# Changing a nanobody against a LysR family regulator

The target is a LysR family transcriptional regulator from Pseudomonadota, possibly just one domain of it. The site is mostly helical, with hydrophobic side chains set among charged and polar ones.

Target sequence: MFDPRLLRAFVTIFESGSFTAAADKLHLTQSTISQQLARLEESVGHSLIDRTARPLQLTASGEYLIGYAQRILTLQQEAEAVLKDPAGSIPIP

Starting nanobody: QVQLVESGGGLVQAGGSLRLSCAASERTFLYFNIGWFRQAPGKEREFVAAIKAFGDSTDYADSVKGRFTISRDNNKNTISLQMNSLKPEDTAVYYCAAGSYVNRDLRTLEYLHWGQGTQVTVSS

Folding the sequences together gives this model.
């Protein structure tokens, strides 16, 4: 359900405020990032971004999901960093 | 839209104090890490301090540790920078910035949205 690549597209669109800026940040075309968002929306069964709004707005489902998406990606990054630190310390917050 | 507005800058004598404030929407403070940067004339913009969106983890540049304190007031939707024991080398334009939530290092994360800045001048 929550493919990290698709979650990252969603979060990056939200944080950047536009599909163009998000595509540039992720080194993707606008078409590709739009498809990644559409795949996430299909997977969760809800629209997450209201593309008709100016500026872009989250839907109600998007508002619910955005905090979880940010936290899931953060935990993934933290876990990966711990496993990639061969100097032996597990980072403790 | 993410909009950040700095305030609290001014002129102060060395050894004095100032308190900067960064105002933004509640959404901005829920979903973005917030940092303070500064830029003196003819120099590159440099990191000063930052605070994570979730939790109260903070980081400071070595040059300001022990003198500056960053804090969050969720009730007022502000991030403040208390600057004590000011020195002439602290003279700069100070910027509030909103950075990507997903990053383990507040110094190296990408800051996506910036305020217009507030001038701090420390006279000897």

Numbering runs sequentially along each chain rather than by an antibody scheme. All structures and binding outcomes here are computed, and none is measured.

At the start, the binder's CDR1 covers target Phe14 and reaches Glu63, Ile66 and Gln70. Its CDR3 gathers around target Glu15 and extends to Lys25, Arg71 and Leu73. Each round is compared with the working design, the best so far.

## Round 1: p.Ser100Asp

How does this variant bind compared with the working design?

Prediction: More weakly. Binder Ser100, in CDR3, hydrogen-bonds to target Glu15, whereas the variant has no reliable placement. Aspartate probably fails by bringing one negative charge up against another. Serine stays.

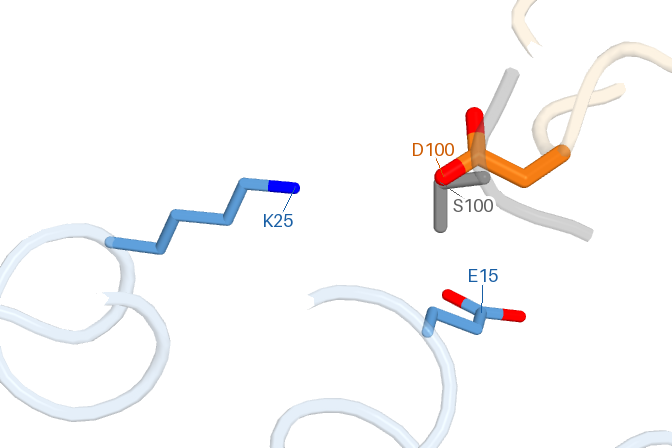
p.Ser100Asp near target Glu15 and Lys25, with the old side chain gray, the new one orange and target residues blue. Only one of the repeated predictions is pictured each time, with dashes for its possible hydrogen bonds; some don't hold up in repeat predictions, and the text doesn't count them.

## Round 2: p.Tyr31His + p.Val102Leu + p.Asp105Asn

Do these changes improve complementarity at the interface?

Prediction: Yes, modelled binding improves. In CDR1, His31 keeps tyrosine's contacts with target Phe14 and Ile66 and its backbone hydrogen bond to Gln70, then adds a second bond to Gln70. In CDR3, Val102 meets only target Leu73; the longer leucine also reaches Val11 and Gln70 and makes a backbone hydrogen bond to Gln77.

Position 105 has no lasting contact either way, and binder Glu110 loses its salt bridge to target Lys25. The new contacts plausibly explain the gain, but no single change can take credit. All three enter the working design.

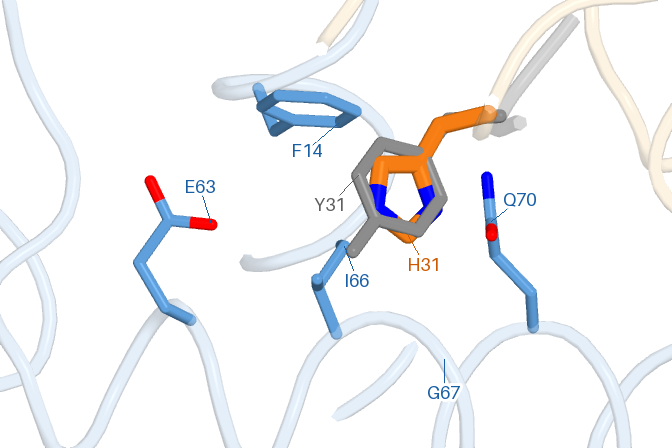
p.Tyr31His beside target Phe14, Ile66 and Gln70.

## Round 3: p.Phe54Val + p.Tyr101Lys + p.Leu102Phe

Could you tell me whether this variant gains or loses affinity?

Prediction: It loses a great deal, and its position on the target becomes uncertain. Beforehand, CDR2's Phe54 grazes target Gln70 and Arg71, while CDR3's Tyr101 rests against Gln70 and bonds through its backbone to Glu15. Lysine may be repelled by Arg71, or phenylalanine may crowd leucine's space by Val11 and Leu73. None of the changes is kept.

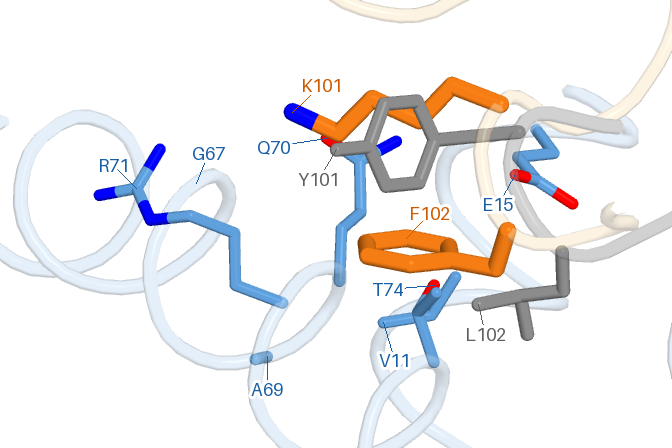
p.Leu102Phe and p.Tyr101Lys, overlaid on the earlier pose, near target Val11, Glu15, Gln70 and Arg71.

## Round 4: p.Arg27Asn + p.Leu102Tyr + p.Leu112His

Do these changes leave binding intact?

Prediction: No, it is severely impaired, with no dependable binding mode. Asparagine cannot replace the salt bridge from CDR1's Arg27 to target Glu63. Tyrosine brings bulk and a hydroxyl to the patch at Val11 and Leu73, and histidine replaces a CDR3 leucine lying against Glu15. Any of these could contribute, and all are dropped.

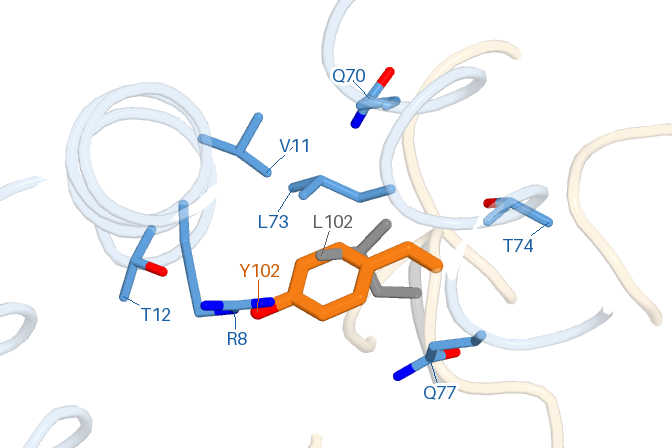
p.Leu102Tyr among target Val11, Leu73 and Gln77.

## Round 5: p.Phe32Leu + p.Ser100Gln + p.Tyr101His

How does this variant's binding compare?

Prediction: It is far weaker, and no clear arrangement emerges. All three original residues touch target Glu15, and CDR1's Phe32 also meets Phe14. Shrinking two large aromatics while lengthening serine may disrupt that cluster, though the effects cannot be separated. The working design stands.

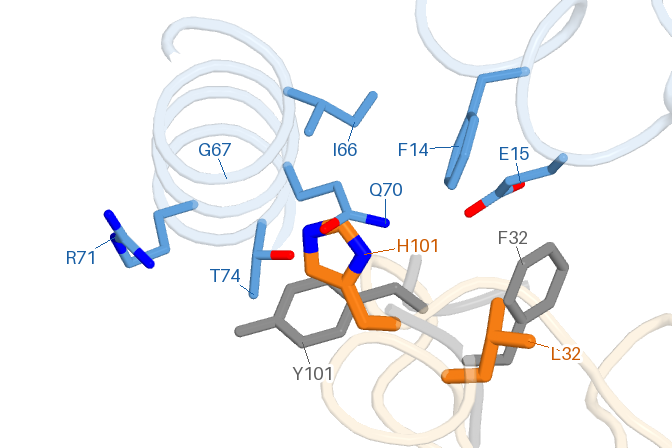
p.Tyr101His and p.Phe32Leu, overlaid on the earlier pose, near target Phe14, Glu15 and Gln70.

## Round 6: p.Leu102Gln

Does this change make the surfaces fit better?

Prediction: No, modelled binding worsens sharply, and the variant cannot be placed reliably. Glutamine is close to leucine in size but polar. Target Val11 and Leu73 offer its amide no hydrogen-bond partners, which suggests that this spot needs a hydrophobic side chain. Leucine stays.

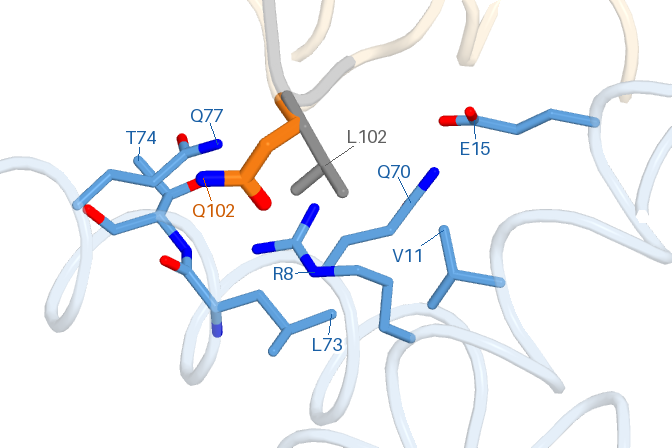
p.Leu102Gln, overlaid on the earlier pose, near target Val11, Leu73 and Gln77.

## Round 7: p.Arg27Met + p.Tyr101Arg + p.His113Tyr

Is affinity gained or lost with these changes?

Prediction: Much is lost, and the complex is poorly defined. Methionine removes the charge that pairs with target Glu63, and arginine adds a positive charge near target Arg71. Tyrosine displaces CDR3's His113, which hydrogen-bonds to the Glu15 backbone and touches Ser16. With several plausible causes, the set is discarded.

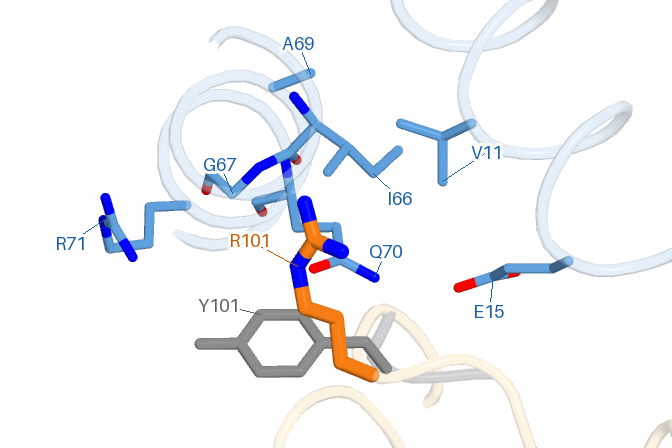
p.Tyr101Arg, overlaid on the earlier pose, near target Glu15, Gln70 and Arg71.

## Round 8: p.Phe29Leu

Does binding survive this change?

Prediction: Yes, essentially untouched. Neither side chain at this CDR1 position holds a contact with the target, which probably explains the tolerance. Elsewhere, binder Arg27 gains a hydrogen bond to the target's Phe14 backbone, while Leu102 slips away from Val11 and Gln70. With no clear benefit, Phe29 remains.

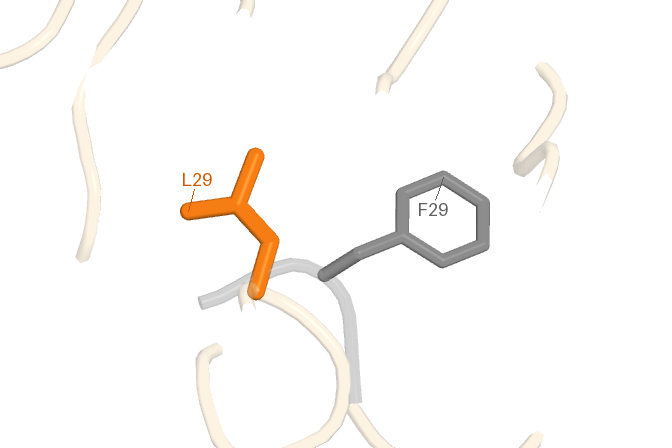
p.Phe29Leu, with no target residue close enough to draw.

## Round 9: p.Arg104Ile

How tightly does this variant bind relative to the working design?

Prediction: Far more tightly. Arg104, in CDR3, only brushes target Gln77 and Ala81, and isoleucine only brushes Gln77. Binder His31 even loses its contact with target Ile66, so the contacts do not explain the gain. A branched, uncharged residue might steady the loop, but that is conjecture. Ile104 joins the working design.

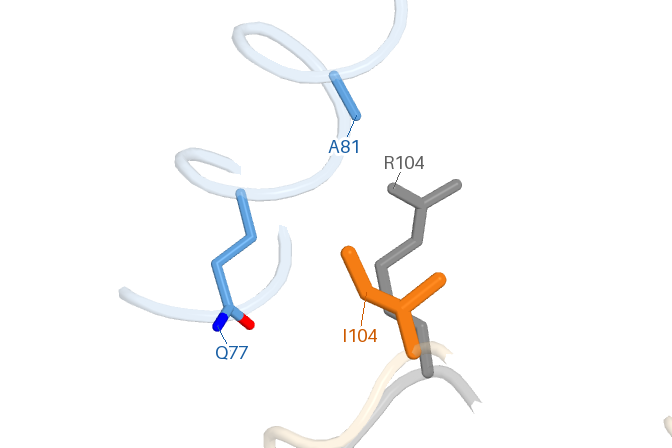
p.Arg104Ile beside target Gln77 and Ala81.

## Round 10: p.Tyr101Lys

Does this change, made alone, improve complementarity?

Prediction: No, computed binding is much worse, with no trustworthy placement. Lysine trades the ring lying against target Gln70 for a flexible, positive chain near Arg71. Lost packing and repulsion could both matter. This change may also have been enough to sink round 3. Tyrosine stays.

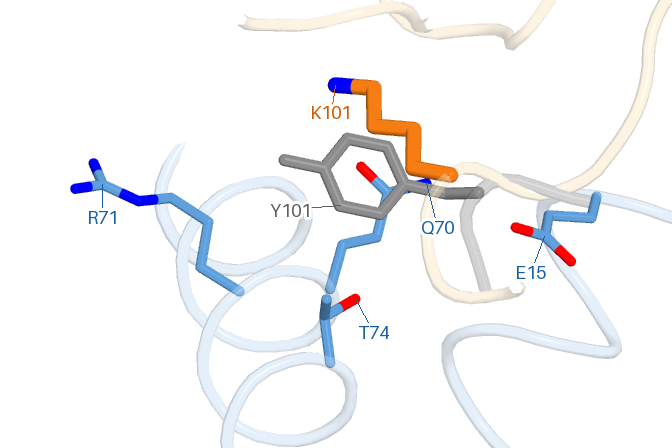
p.Tyr101Lys, overlaid on the earlier pose, near target Glu15, Gln70, Arg71 and Thr74.

## Round 11: p.Arg27Lys + p.Tyr101Leu + p.Leu112Thr

Would you say this variant gains or loses affinity?

Prediction: It loses heavily. Lys27 preserves the salt bridge to target Glu63 but gives up arginine's contact with Phe14. Leu101 retains the Glu15 and Gln70 contacts and adds a backbone hydrogen bond to Thr74. Thr112 loses leucine's hold on Glu15 and Lys25, and binder His113 no longer bonds to the Glu15 backbone.

Binder Lys52 gains a salt bridge to target Glu78, Phe54 meets Arg71, and Ile104 settles against Gln77. These additions apparently cannot offset the losses around Phe14 and Glu15. Nothing is carried forward.

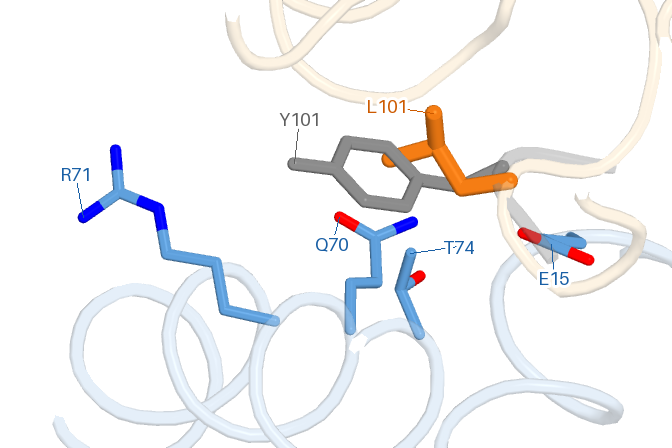
p.Tyr101Leu among target Glu15, Gln70, Arg71 and Thr74.

## Round 12: p.Tyr101Gln

Is binding preserved after this change?

Prediction: No, it is impaired. Glutamine keeps tyrosine's contacts and adds hydrogen bonds to target Gln70 and, through the backbone, Thr74. Binder Phe54 also gains contact with target Arg71, and Ile104 with Gln77. These contacts do not account for the decline; perhaps a broad, rigid ring fits better than a flexible amide. Tyr101 is retained.

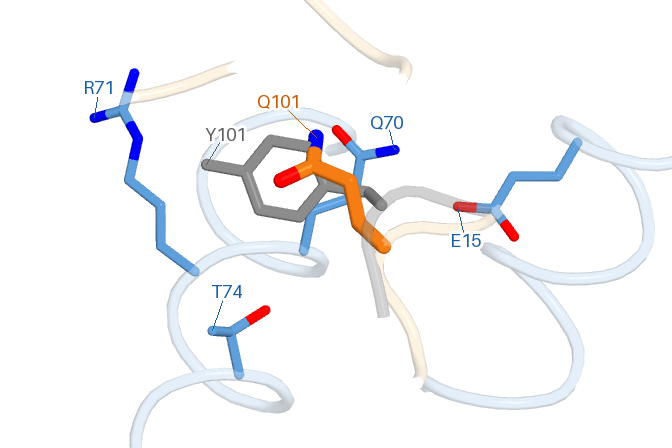
p.Tyr101Gln among target Glu15, Gln70, Arg71 and Thr74.

## Round 13: p.Phe32Gly

How does this variant bind next to the working design?

Prediction: Much more weakly, without a well-defined position. Binder Phe32 lies against target Phe14 and Glu15. Glycine removes the whole side chain, probably leaving a gap and loosening CDR1. The change is dropped.

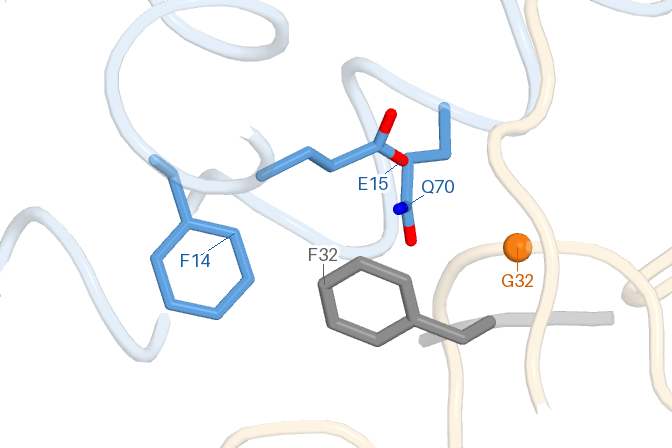
p.Phe32Gly near target Phe14, Glu15 and Gln70.

## Round 14: p.His31Asp

Does this change give a better match to the target?

Prediction: No, modelled binding falls steeply and the docking is uncertain. Binder His31 touches target Phe14 and makes two hydrogen bonds to Gln70. Aspartate is shorter, lacks a ring and would put a charge beside hydrophobic Phe14, probably a poor trade. Histidine stays.

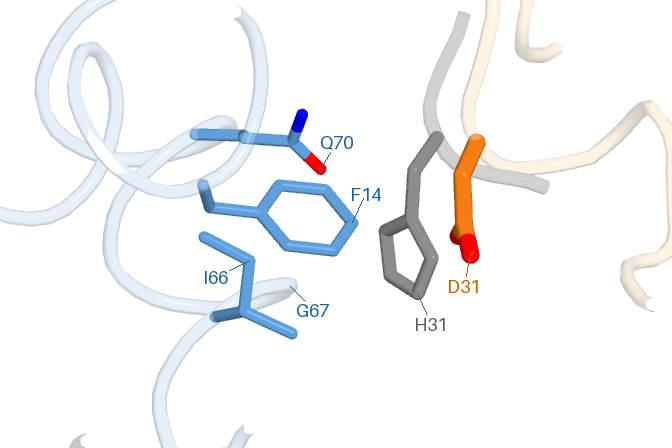
p.His31Asp, overlaid on the earlier pose, near target Phe14, Ile66 and Gln70.

## Round 15: p.His31Met

Can you tell me which way affinity moves with this change?

Prediction: It drops sharply. Methionine touches target Phe14 and Ile66 and keeps the backbone bond to Gln70, but loses histidine's second bond and its packing there. The starting tyrosine makes the same contacts as methionine, so ring shape may matter alongside the extra bond. His31 remains.

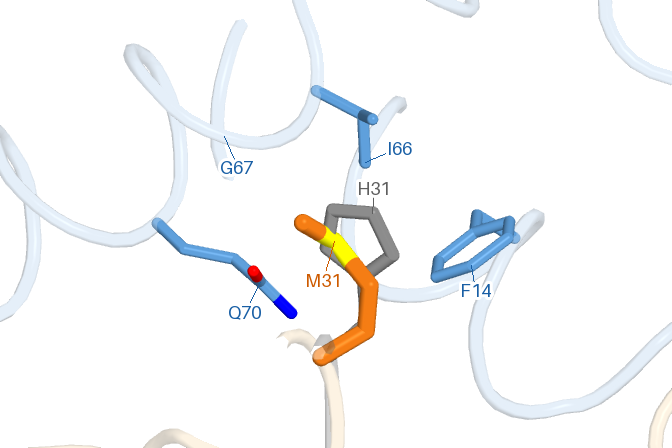
p.His31Met beside target Phe14, Ile66 and Gln70.

## Round 16: p.Phe32Ser

Does this change leave binding intact?

Prediction: No, it is badly impaired, and no convincing complex forms. Small, polar serine cannot cover target Phe14 and Glu15 as phenylalanine does. Together with the glycine result, this suggests that binder position 32 needs hydrophobic bulk. Phenylalanine stays.

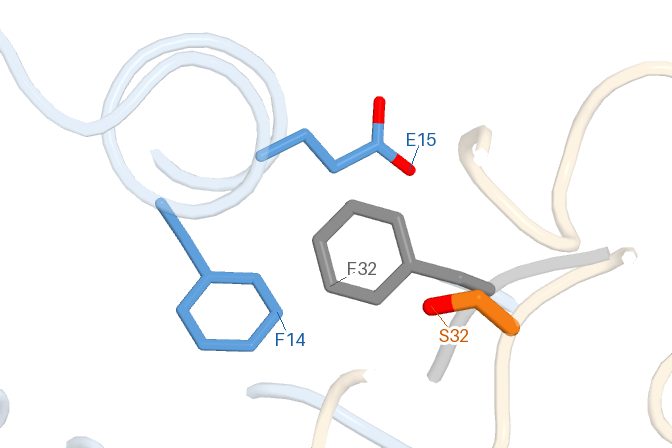
p.Phe32Ser, overlaid on the earlier pose, near target Phe14 and Glu15.

## Round 17: p.Gly55Asp

How does this variant bind compared with the working design?

Prediction: More tightly. Neither residue at this CDR2 position keeps a target contact. However, neighbouring Phe54 now rests against target Arg71 and Thr74, and binder His31 regains Ile66. Replacing flexible glycine may help position the loop, an indirect effect. Asp55 joins the working design.

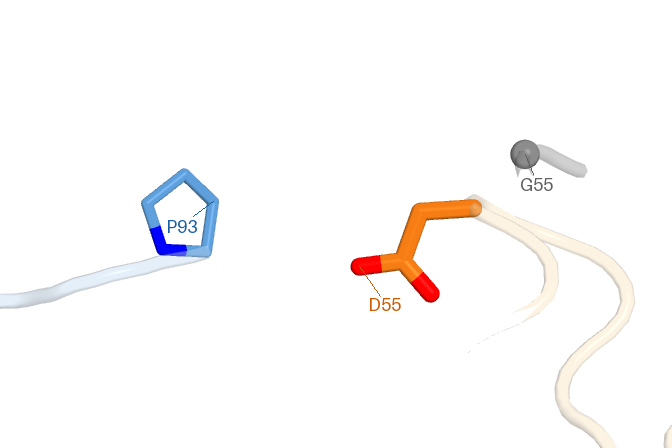
p.Gly55Asp with target Pro93.

## The resulting design

The best design overall carries p.Tyr31His + p.Gly55Asp + p.Val102Leu + p.Arg104Ile + p.Asp105Asn. It is predicted to bind far better than the starting nanobody, and its interface is modelled with confidence.

Final sequence: QVQLVESGGGLVQAGGSLRLSCAASERTFLHFNIGWFRQAPGKEREFVAAIKAFDDSTDYADSVKGRFTISRDNNKNTISLQMNSLKPEDTAVYYCAAGSYLNINLRTLEYLHWGQGTQVTVSS

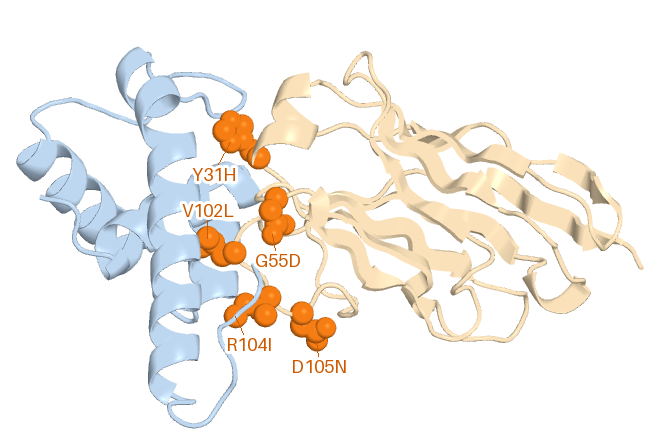
The whole final complex, with the target pale blue, the binder pale orange and side chains that differ from the start as orange spheres.

## What this target wants

The predictions favor a binder that surrounds target Phe14, Glu15 and Gln70. Single changes support a large hydrophobic residue at binder position 32, a hydrogen-bonding histidine ring at 31, a small neutral serine at 100 and tyrosine at 101. They also favor an aliphatic residue such as Leu102 against target Val11 and Leu73.

Binder Arg27 pairs with target Glu63, while Leu112 and His113 flank Glu15 and Phe54 covers Arg71, Thr74 and Leu75. These look worth keeping, although each is changed only in combination. At the margins, the predictions favor Ile104 and Asp55 despite their having little or no direct contact.

They disfavor a negative charge at binder 31 or 100, a positive one at 101, a polar amide at 102 and a small residue at 32. They also caution against chasing extra contacts: methionine at 31 and glutamine at 101 each pick up new ones, yet both are predicted to bind more weakly.